The target is the bacterial CRISPR system Cms protein Csm2.

Target sequence: MRQQRGQQVTVNPDEVKQIVRNANYELLVRQAEVWGVELERQGLRMAQIRRVFGEVKRLTMRWEPIRLRMLRPKLAYIASRAGRGGQMLRDILTPGIDAVFDETSDDAEQQQRFKVLADFFEALLAYFYAAERQGGRGQ

Starting nanobody, numbered sequentially along the chain: QVQLVESGGGLVQPGRSLRLSCAASGYIISDNVVAWYRQAPGKQRELVASINTFGFTIYADSVKGRFTISRDNGKNTVYLQMNSLKPEDTAVYYCNVIDDDYWGQGTQVTVSS

The predicted pose of the binder on its target:
């Protein structure tokens, strides 16, 4: 028996690091779909994810590596208040942030890796929003 | 007031093309992640394509090679070019800014003989 059916969706930090360090866009899109849907199923709320998205969006407009480093402890704080979905979001993004800085001090390389991380997060959000259910539109 | 208006849907034969438009007012489209979603009767809403602030694009597997998302910053508009349309593409198509909860009425695309 190779693998049991119904195994829980989990975050593999090595896959996140491979996406970010190697710009593996095929893996990026596949995992963004799987984990974006799972974040919604785990009960992550729009308001919770917006706090993180606002920080990432700011960084896409103006690269500031110190602010990205500071997002790591902010994720731990958000996760402590957001249940399983928040913990999963932290578990995805923390190794992603670490991979931006891992084994490199070159700012241009770090910025290139951040662009991949941002692409990944935005893909996650696109699939999360597809899975999100809203009551009647324009509440 | 922020608005997104979808247009360009219609009834077409299989193999034909349509171009959908998503015109924005009240914010700058190029500063946002914009996506096209679709929902067929009795089915879950699915991501069709997205374009982010860097210009990175994502496509659903079912539309890769046939659909192209693009952005015209001068017109503050995002487009979805839909080529080689199939009956399976029949749905209401919605555009949305990712961090916005507003969903418009959508535009109907029907692909039928």
């Amino acid at each position: 028996m190779r693998q049991q059916r119904g195994q829980q969706v989990t975050v593999n930090p090595d896959e996140v690091k491979q996406i970010v360090r190697n710009a593996n866009y095929e893996l990026l899109v596949r995992q963004a779909e799987v984990w974006g849907v799972e974040l919604e199923r785990q009960g992550l709320r729009m308001a919770q994810i917006r706090r993180v998205f606002g920080e990432v969006k700011r960084l896409t407009m103006r690269w500031e590596p110190i602010r990205l480093r500071m997002l790591r402890p902010k994720l731990a704080y958000i996760a402590s208040r957001a249940g399983r979905g928040g913990q999963m979001l932290r578990d995805i993004l923390t190794p992603g942030i670490d991979a931006v800085f891992d084994e490199t001090s070159d700012d241009a390389e770090q910025q290139q890796r951040f662009k991949v991380l941002a692409d990944f997060f935005e893909a996650l959000l696109a699939y999360f929003y597809a899975a999100e259910r809203q009551g009647g539109r324009g509440q | 007031q922020v608005q997104l208006v979808e247009s360009g849907g219609g009834l077409v034969q299989p193999g034909r093309s349509l171009r959908l438009s998503c015109a924005a007012s009240g914010y700058i489209i190029s500063d946002n992640v914009v996506a096209w979603y679709r929902q067929a009767p009795g089915k879950q809403r699915e991501l069709v394509a997205s374009i982010n602030t860097f210009g990175f694009t994502i496509y659903a597997d079912s539309v890769k090679g046939r659909f192209t998302i693009s952005r015209d910053n001068g017109k503050n508009t995002v487009y979805l070019q839909m080529n080689s349309l199939k009956p399976e593409d029949t749905a209401v198509y919605y555009c949305n800014v990712i961090d916005d909860d507003y969903w418009g009425q959508g535009t109907q695309v029907t692909v039928s003989s």

Every structure and change in binding described here is predicted, not measured.

## Variant 1: D31N

Against the running best, for now the starting nanobody, D31N likely ties on predicted binding. D31, in CDR1, only grazes target K57 and M61. Asparagine keeps the shape, drops the charge and rests against M61, while the hydrogen bond to target Y129 passes from the backbone of binder I98 to binder W103. The negative charge at 31 seems to contribute little, and the starting design stays.

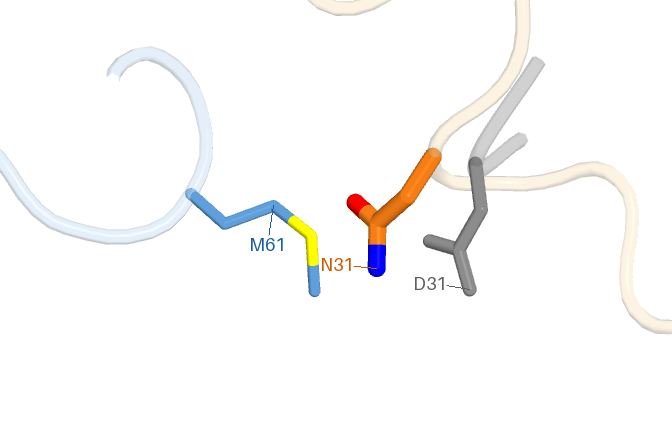
D31N beside target M61, with the old side chain in gray, the new one in orange and the target in blue. In every panel, a dashed line is a polar contact in that particular model; a bond that most other predictions lack is treated as absent in the text.

## Variant 2: I98D

I98D is predicted to strongly disfavor complex formation. In CDR3, I98 lies against target L125, A126 and Y129, and its backbone hydrogen-bonds to Y129. With aspartate, the nanobody cannot be placed reliably, so there are no new contacts to read. The probable cost is stripping water from a carboxylate to press it onto a largely nonpolar helix face. I98 stays.

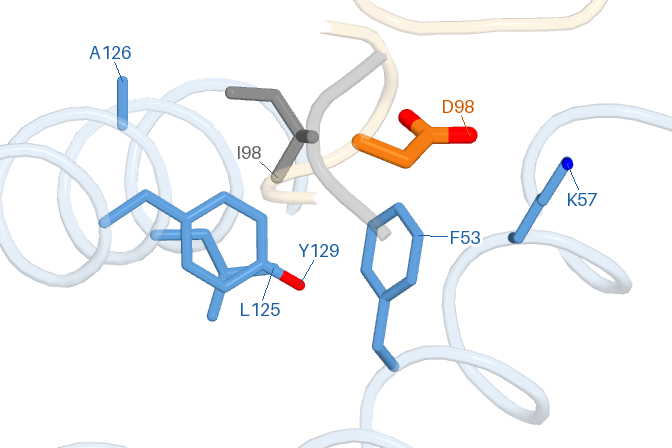
I98D laid onto the earlier design's pose, with target F53, K57, L125, A126 and Y129.

## Variant 3: V33L

Think of V33L as an upgrade to predicted binding. This CDR1 residue touches target E122 both before and after. Elsewhere, the backbone of binder I98 switches its hydrogen bond from target Y129 to target R50, and binder D101 picks up one to Y129. Leucine reaches a little farther than valine and may fill the space better, though the CDR3 rearrangement could also contribute. V33L is carried forward.

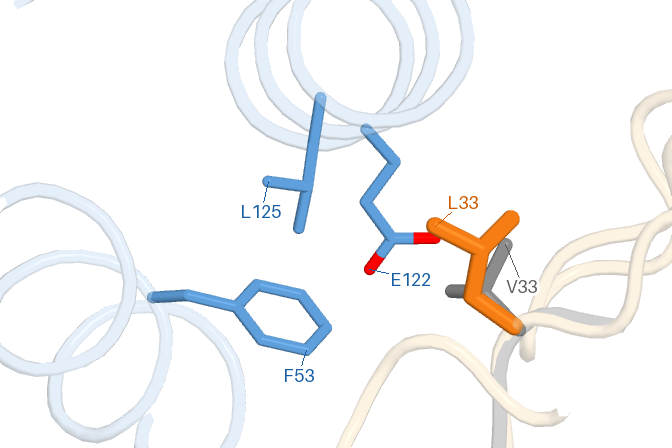
V33L with target F53, E122 and L125.

## Variant 4: F56G

Against the running best, F56G is expected to lose heavily on binding. The ring of F56, in CDR2, sits against target Y25, L28 and D119, and the glycine variant yields no trustworthy model of the complex. Glycine removes the whole side chain and makes the backbone more flexible, so both lost hydrophobic burial and a looser loop are plausible causes. F56 is retained.

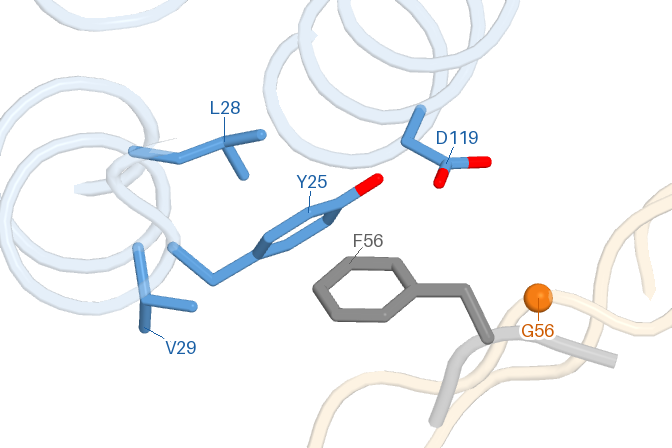
F56G with target Y25, L28, V29 and D119.

## Variant 5: N96S and D101Y

Together, N96S and D101Y likely leave computed complex formation about unchanged. Both are in CDR3. Serine at 96 all but gives up the asparagine's contact with target Y129. Tyrosine at 101 trades a hydrogen bond to Y129 for packing against target M46 and R50, plus hydrogen bonds to R50 and the backbone of target A47. Gains and losses may cancel, or both mutations may matter little. Neither is kept.

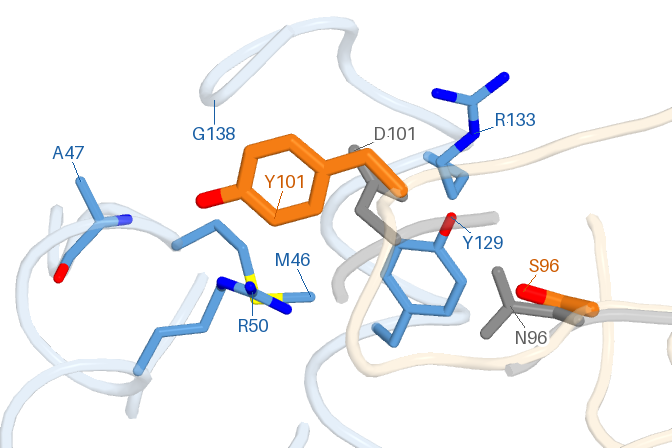
N96S and D101Y with target M46, A47, R50, Y129 and R133.

## Variant 6: L33Y

Think of L33Y as a downgrade to modelled binding. Tyrosine keeps leucine's contact with target E122 and adds target A126. Elsewhere, binder I58 reaches target V29, and target Y129 regains its hydrogen bond to binder I98 but loses its packing with binder W103. These contacts do not readily explain the decline; perhaps a rigid ring with a polar tip fits the space poorly. L33 stays.

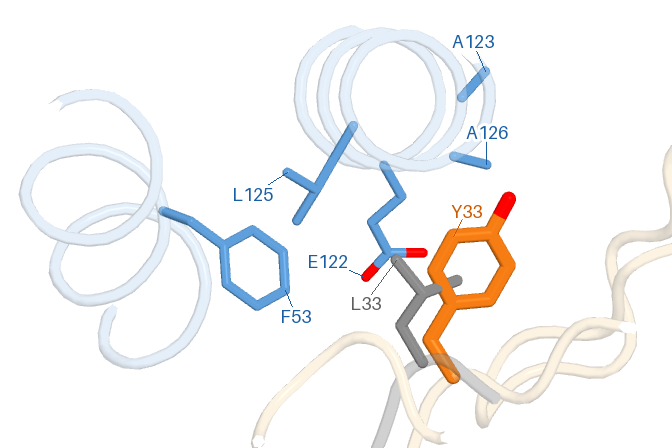
L33Y with target F53, E122, A123, L125 and A126.

## Variant 7: N52L

Against the running best, N52L likely wins on predicted binding. N52, in CDR2, hydrogen-bonds to target D119 and E122. Leucine gives up those bonds and lies against target E122 and A123. Meanwhile, binder T53 forms backbone and side-chain hydrogen bonds to E122, and binder L33 reaches target L125, although a few packing contacts are lost elsewhere.

A reasonable reading is that leucine covers the small, nonpolar A123 while its neighbor takes over the job of satisfying the carboxylate. N52L joins V33L in the running best.

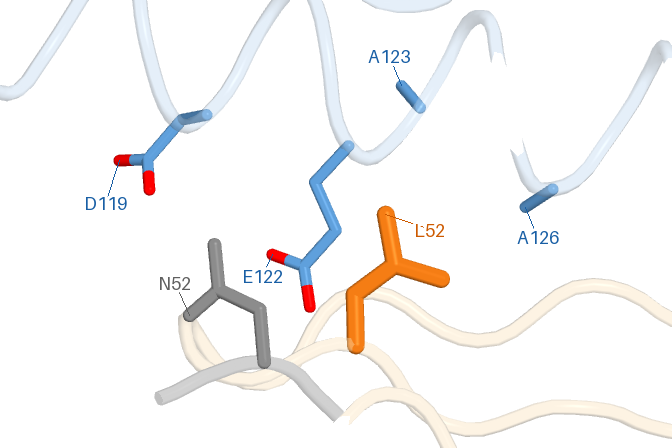
N52L with target D119, E122, A123 and A126.

## Variant 8: I98V

I98V is predicted to leave complex formation essentially unaffected. Valine touches target L125 and Y129 just as isoleucine does, and its backbone hydrogen-bonds to target R50. Both side chains are branched and nonpolar, differing by one carbon. Set beside I98D, this suggests that hydrophobic character matters more here than exact size. The running best keeps I98.

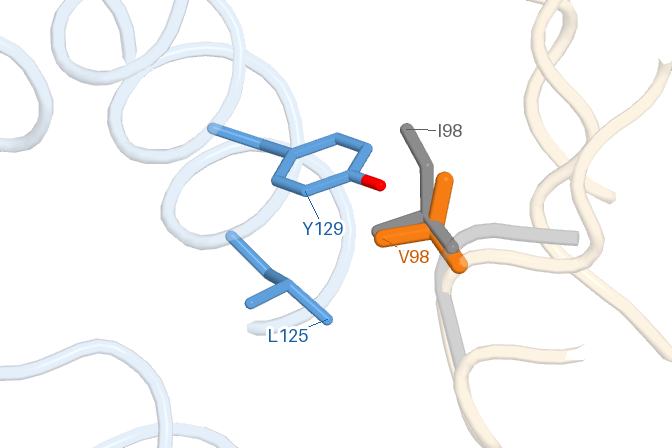
I98V with target L125 and Y129.

## Variant 9: L52Y

Think of L52Y as a major downgrade to predicted binding. Leucine sits against target E122 and A123, whereas tyrosine leaves the nanobody without a dependable docked position. Since this spot accepts the smaller asparagine and leucine, polarity alone is an unlikely cause. More probably, the long, rigid side chain has no room so close to the helix. L52 stays.

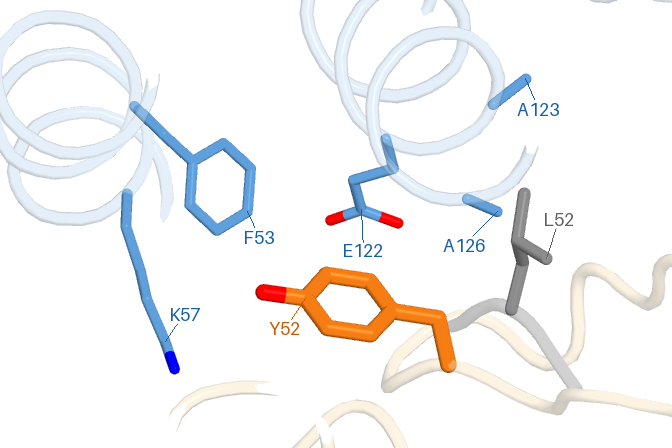
L52Y with target F53, K57, E122, A123 and A126.

## Variant 10: L33E

Against the running best, L33E loses by a wide margin on computed binding. Leucine at this stage contacts target E122, L125 and A126. Glutamate loses L125 and puts its negative charge next to that of E122. The nanobody shifts, and binder D101 no longer leans on target R50. Charge repulsion, compounded by lost hydrophobic packing, is the likely explanation, and the mutation is dropped.

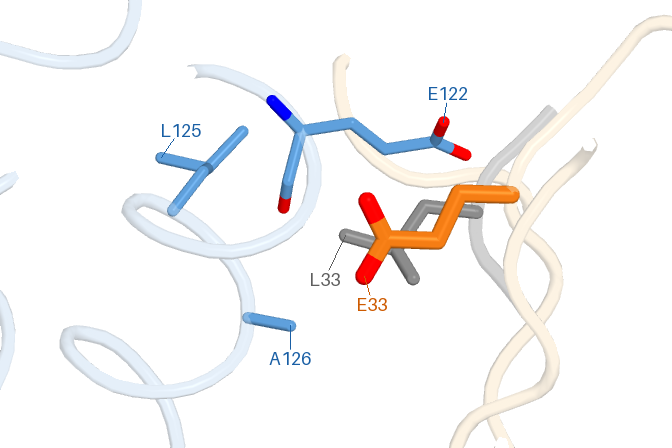
L33E with target E122, L125 and A126.

## Variant 11: L52F and I58M

L52F with I58M is expected to disfavor complex formation. Both CDR2 residues gain partners: phenylalanine adds target D119 to E122 and A123, and methionine adds target V29 and A123 to Y127. Binder D101 loses its packing against target R50. Touching more residues need not mean fitting better. Crowding at 52 would agree with L52Y, but neither mutation is tested alone, so neither can take the blame. Both are discarded.

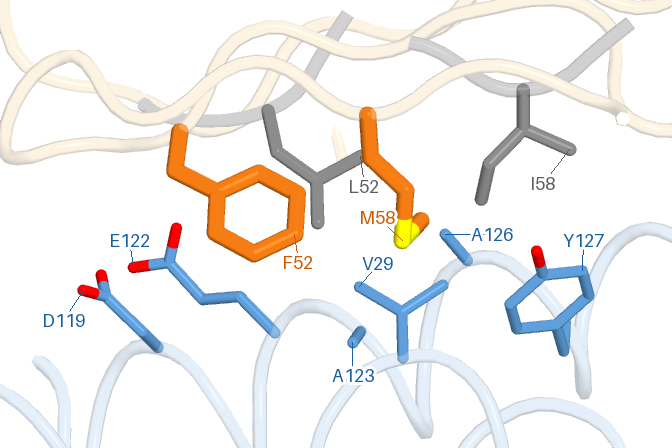
L52F and I58M with target V29, D119, E122, A123, A126 and Y127.

## Variant 12: N32E and F54R

Think of N32E plus F54R as a large upgrade to predicted binding. In CDR1, glutamate at 32 turns a hydrogen bond with target K57 into a salt bridge. In CDR2, F54 lies against target Y25 and D119, whereas arginine runs alongside target K115 and forms a salt bridge with D119. Binder Q44 and N96 also gain hydrogen bonds, to the target's Q134 backbone and Y129 respectively, while binder D101 loses its salt bridge with target R50.

Each new side chain meets an opposite charge, which plausibly drives the gain, though their shares cannot be separated. Both are carried forward.

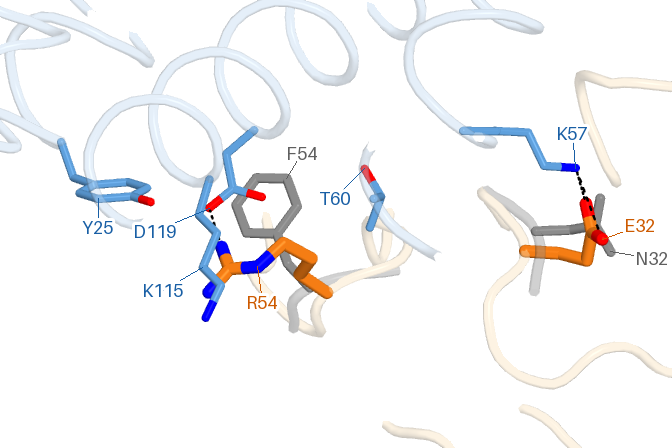
N32E and F54R, with the old binder laid onto the new pose, near target Y25, K57, T60, K115 and D119.

## Variant 13: R54F and D99S

Against the running best, R54F with D99S likely loses on modelled binding. Phenylalanine at 54 returns to target Y25 and D119, giving up the salt bridge. In CDR3, D99 has salt bridges with target R50 and K57, while serine manages only a hydrogen bond to K57 and the existing contact with target F53. The nanobody shifts, and its framework loses hydrogen bonds to target Q134. Removing charge pairs probably hurts, but either site could be responsible. Neither mutation is kept.

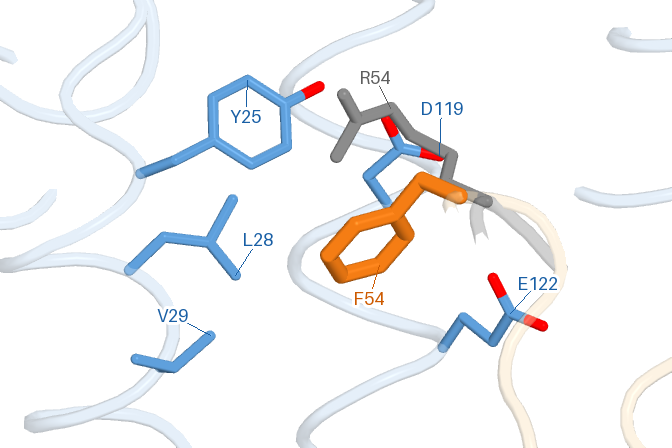
R54F, with the old binder laid onto the new pose, near target Y25, L28, V29, D119 and E122.

## Variant 14: R54D

R54D is predicted to disfavor complex formation. Aspartate forms a salt bridge with target K115, but it also sits near the negative target D119, arginine's former partner. With both charges within reach, this single mutation suggests that complementing D119 is worth more than pairing with K115 at the price of repulsion. R54 stays.

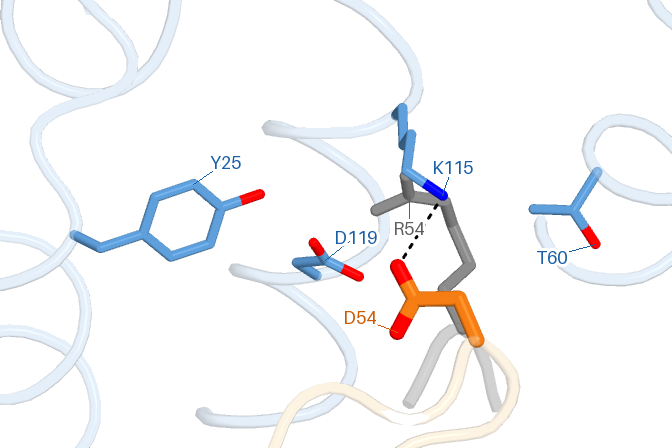
R54D with target Y25, T60, K115 and D119.

## Variant 15: I58W

Think of I58W as a severe downgrade to computed binding. Isoleucine touches target Y127, and tryptophan touches both Y127 and target A126. In the binder's framework, L47 loses target A130 and Q44 loses its hydrogen bond to target Q134, while Y37 gains one to the A126 backbone. These modest changes do not account for so large a drop, though the bulky indole may disturb how the framework seats. I58 is retained.

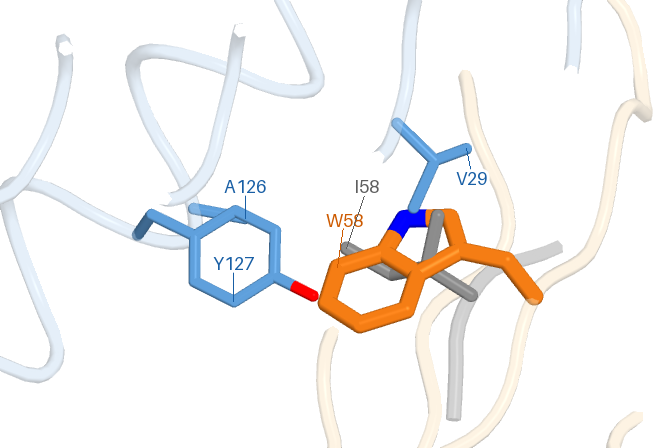
I58W with target V29, A126 and Y127.

## Variant 16: T53P

Against the running best, T53P likely loses on predicted binding. T53, in CDR2, hydrogen-bonds to target E122 through both backbone and side chain. Proline still touches E122 but has neither an amide hydrogen nor a hydroxyl to donate, and both bonds disappear. That probably leaves the carboxylate less well satisfied, and proline may also constrain the loop. T53 stays.

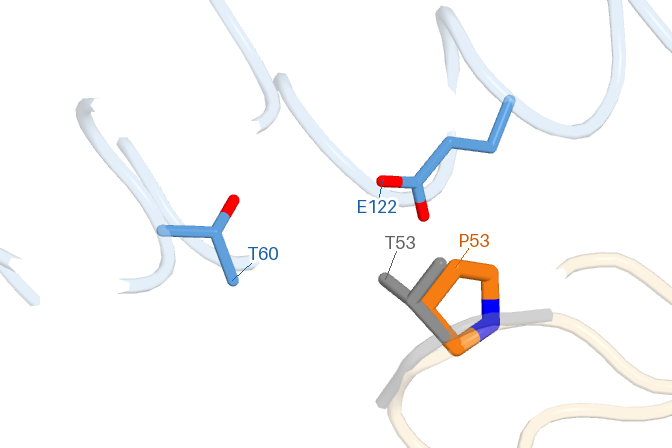
T53P with target T60 and E122.

## The overall best and what Csm2 favors

The overall best is variant 12, which carries N32E, V33L, N52L and F54R. It is predicted to bind far better than the starting nanobody, and its interface is modelled with confidence.

Final sequence: QVQLVESGGGLVQPGRSLRLSCAASGYIISDELVAWYRQAPGKQRELVASILTRGFTIYADSVKGRFTISRDNGKNTVYLQMNSLKPEDTAVYYCNVIDDDYWGQGTQVTVSS

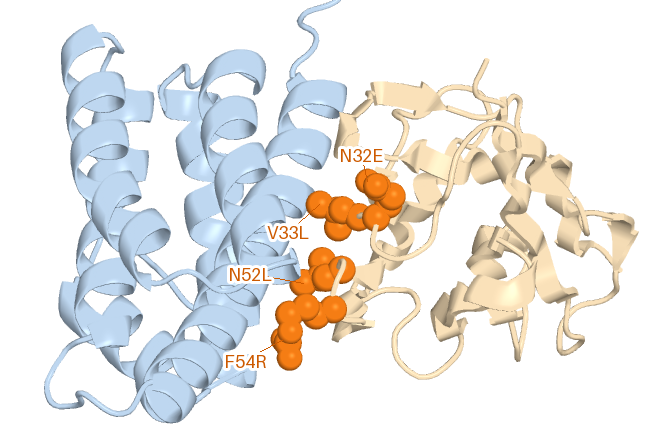
The whole final complex, with the target in pale blue, the binder in pale orange and the side chains that differ from the start as orange spheres.

The predictions favor medium-sized aliphatic side chains along the target helix running through D119 to Y129. On the binder, that means leucine at 33 and 52, isoleucine at 58, and isoleucine or valine at 98. Beside them, binder F56 supplies a ring against target Y25 and V29. The framework residues Y37, L47 and W103, which are never varied, cover target Y127, Y129, A130 and R133.

Around that core, the predictions favor matched charges: binder E32 with target K57, binder R54 with target D119, and binder D99 with target R50 and K57. The evidence for 32 and 99 comes only from paired mutations. Target E122 is best served by hydrogen-bond donors at binder position 53, as threonine provides.

They argue against acidic residues at binder positions 33, 54 and 98, glycine at 56, proline at 53, and large aromatics at 33, 52 and 58, even where the bigger side chain touches more of the target.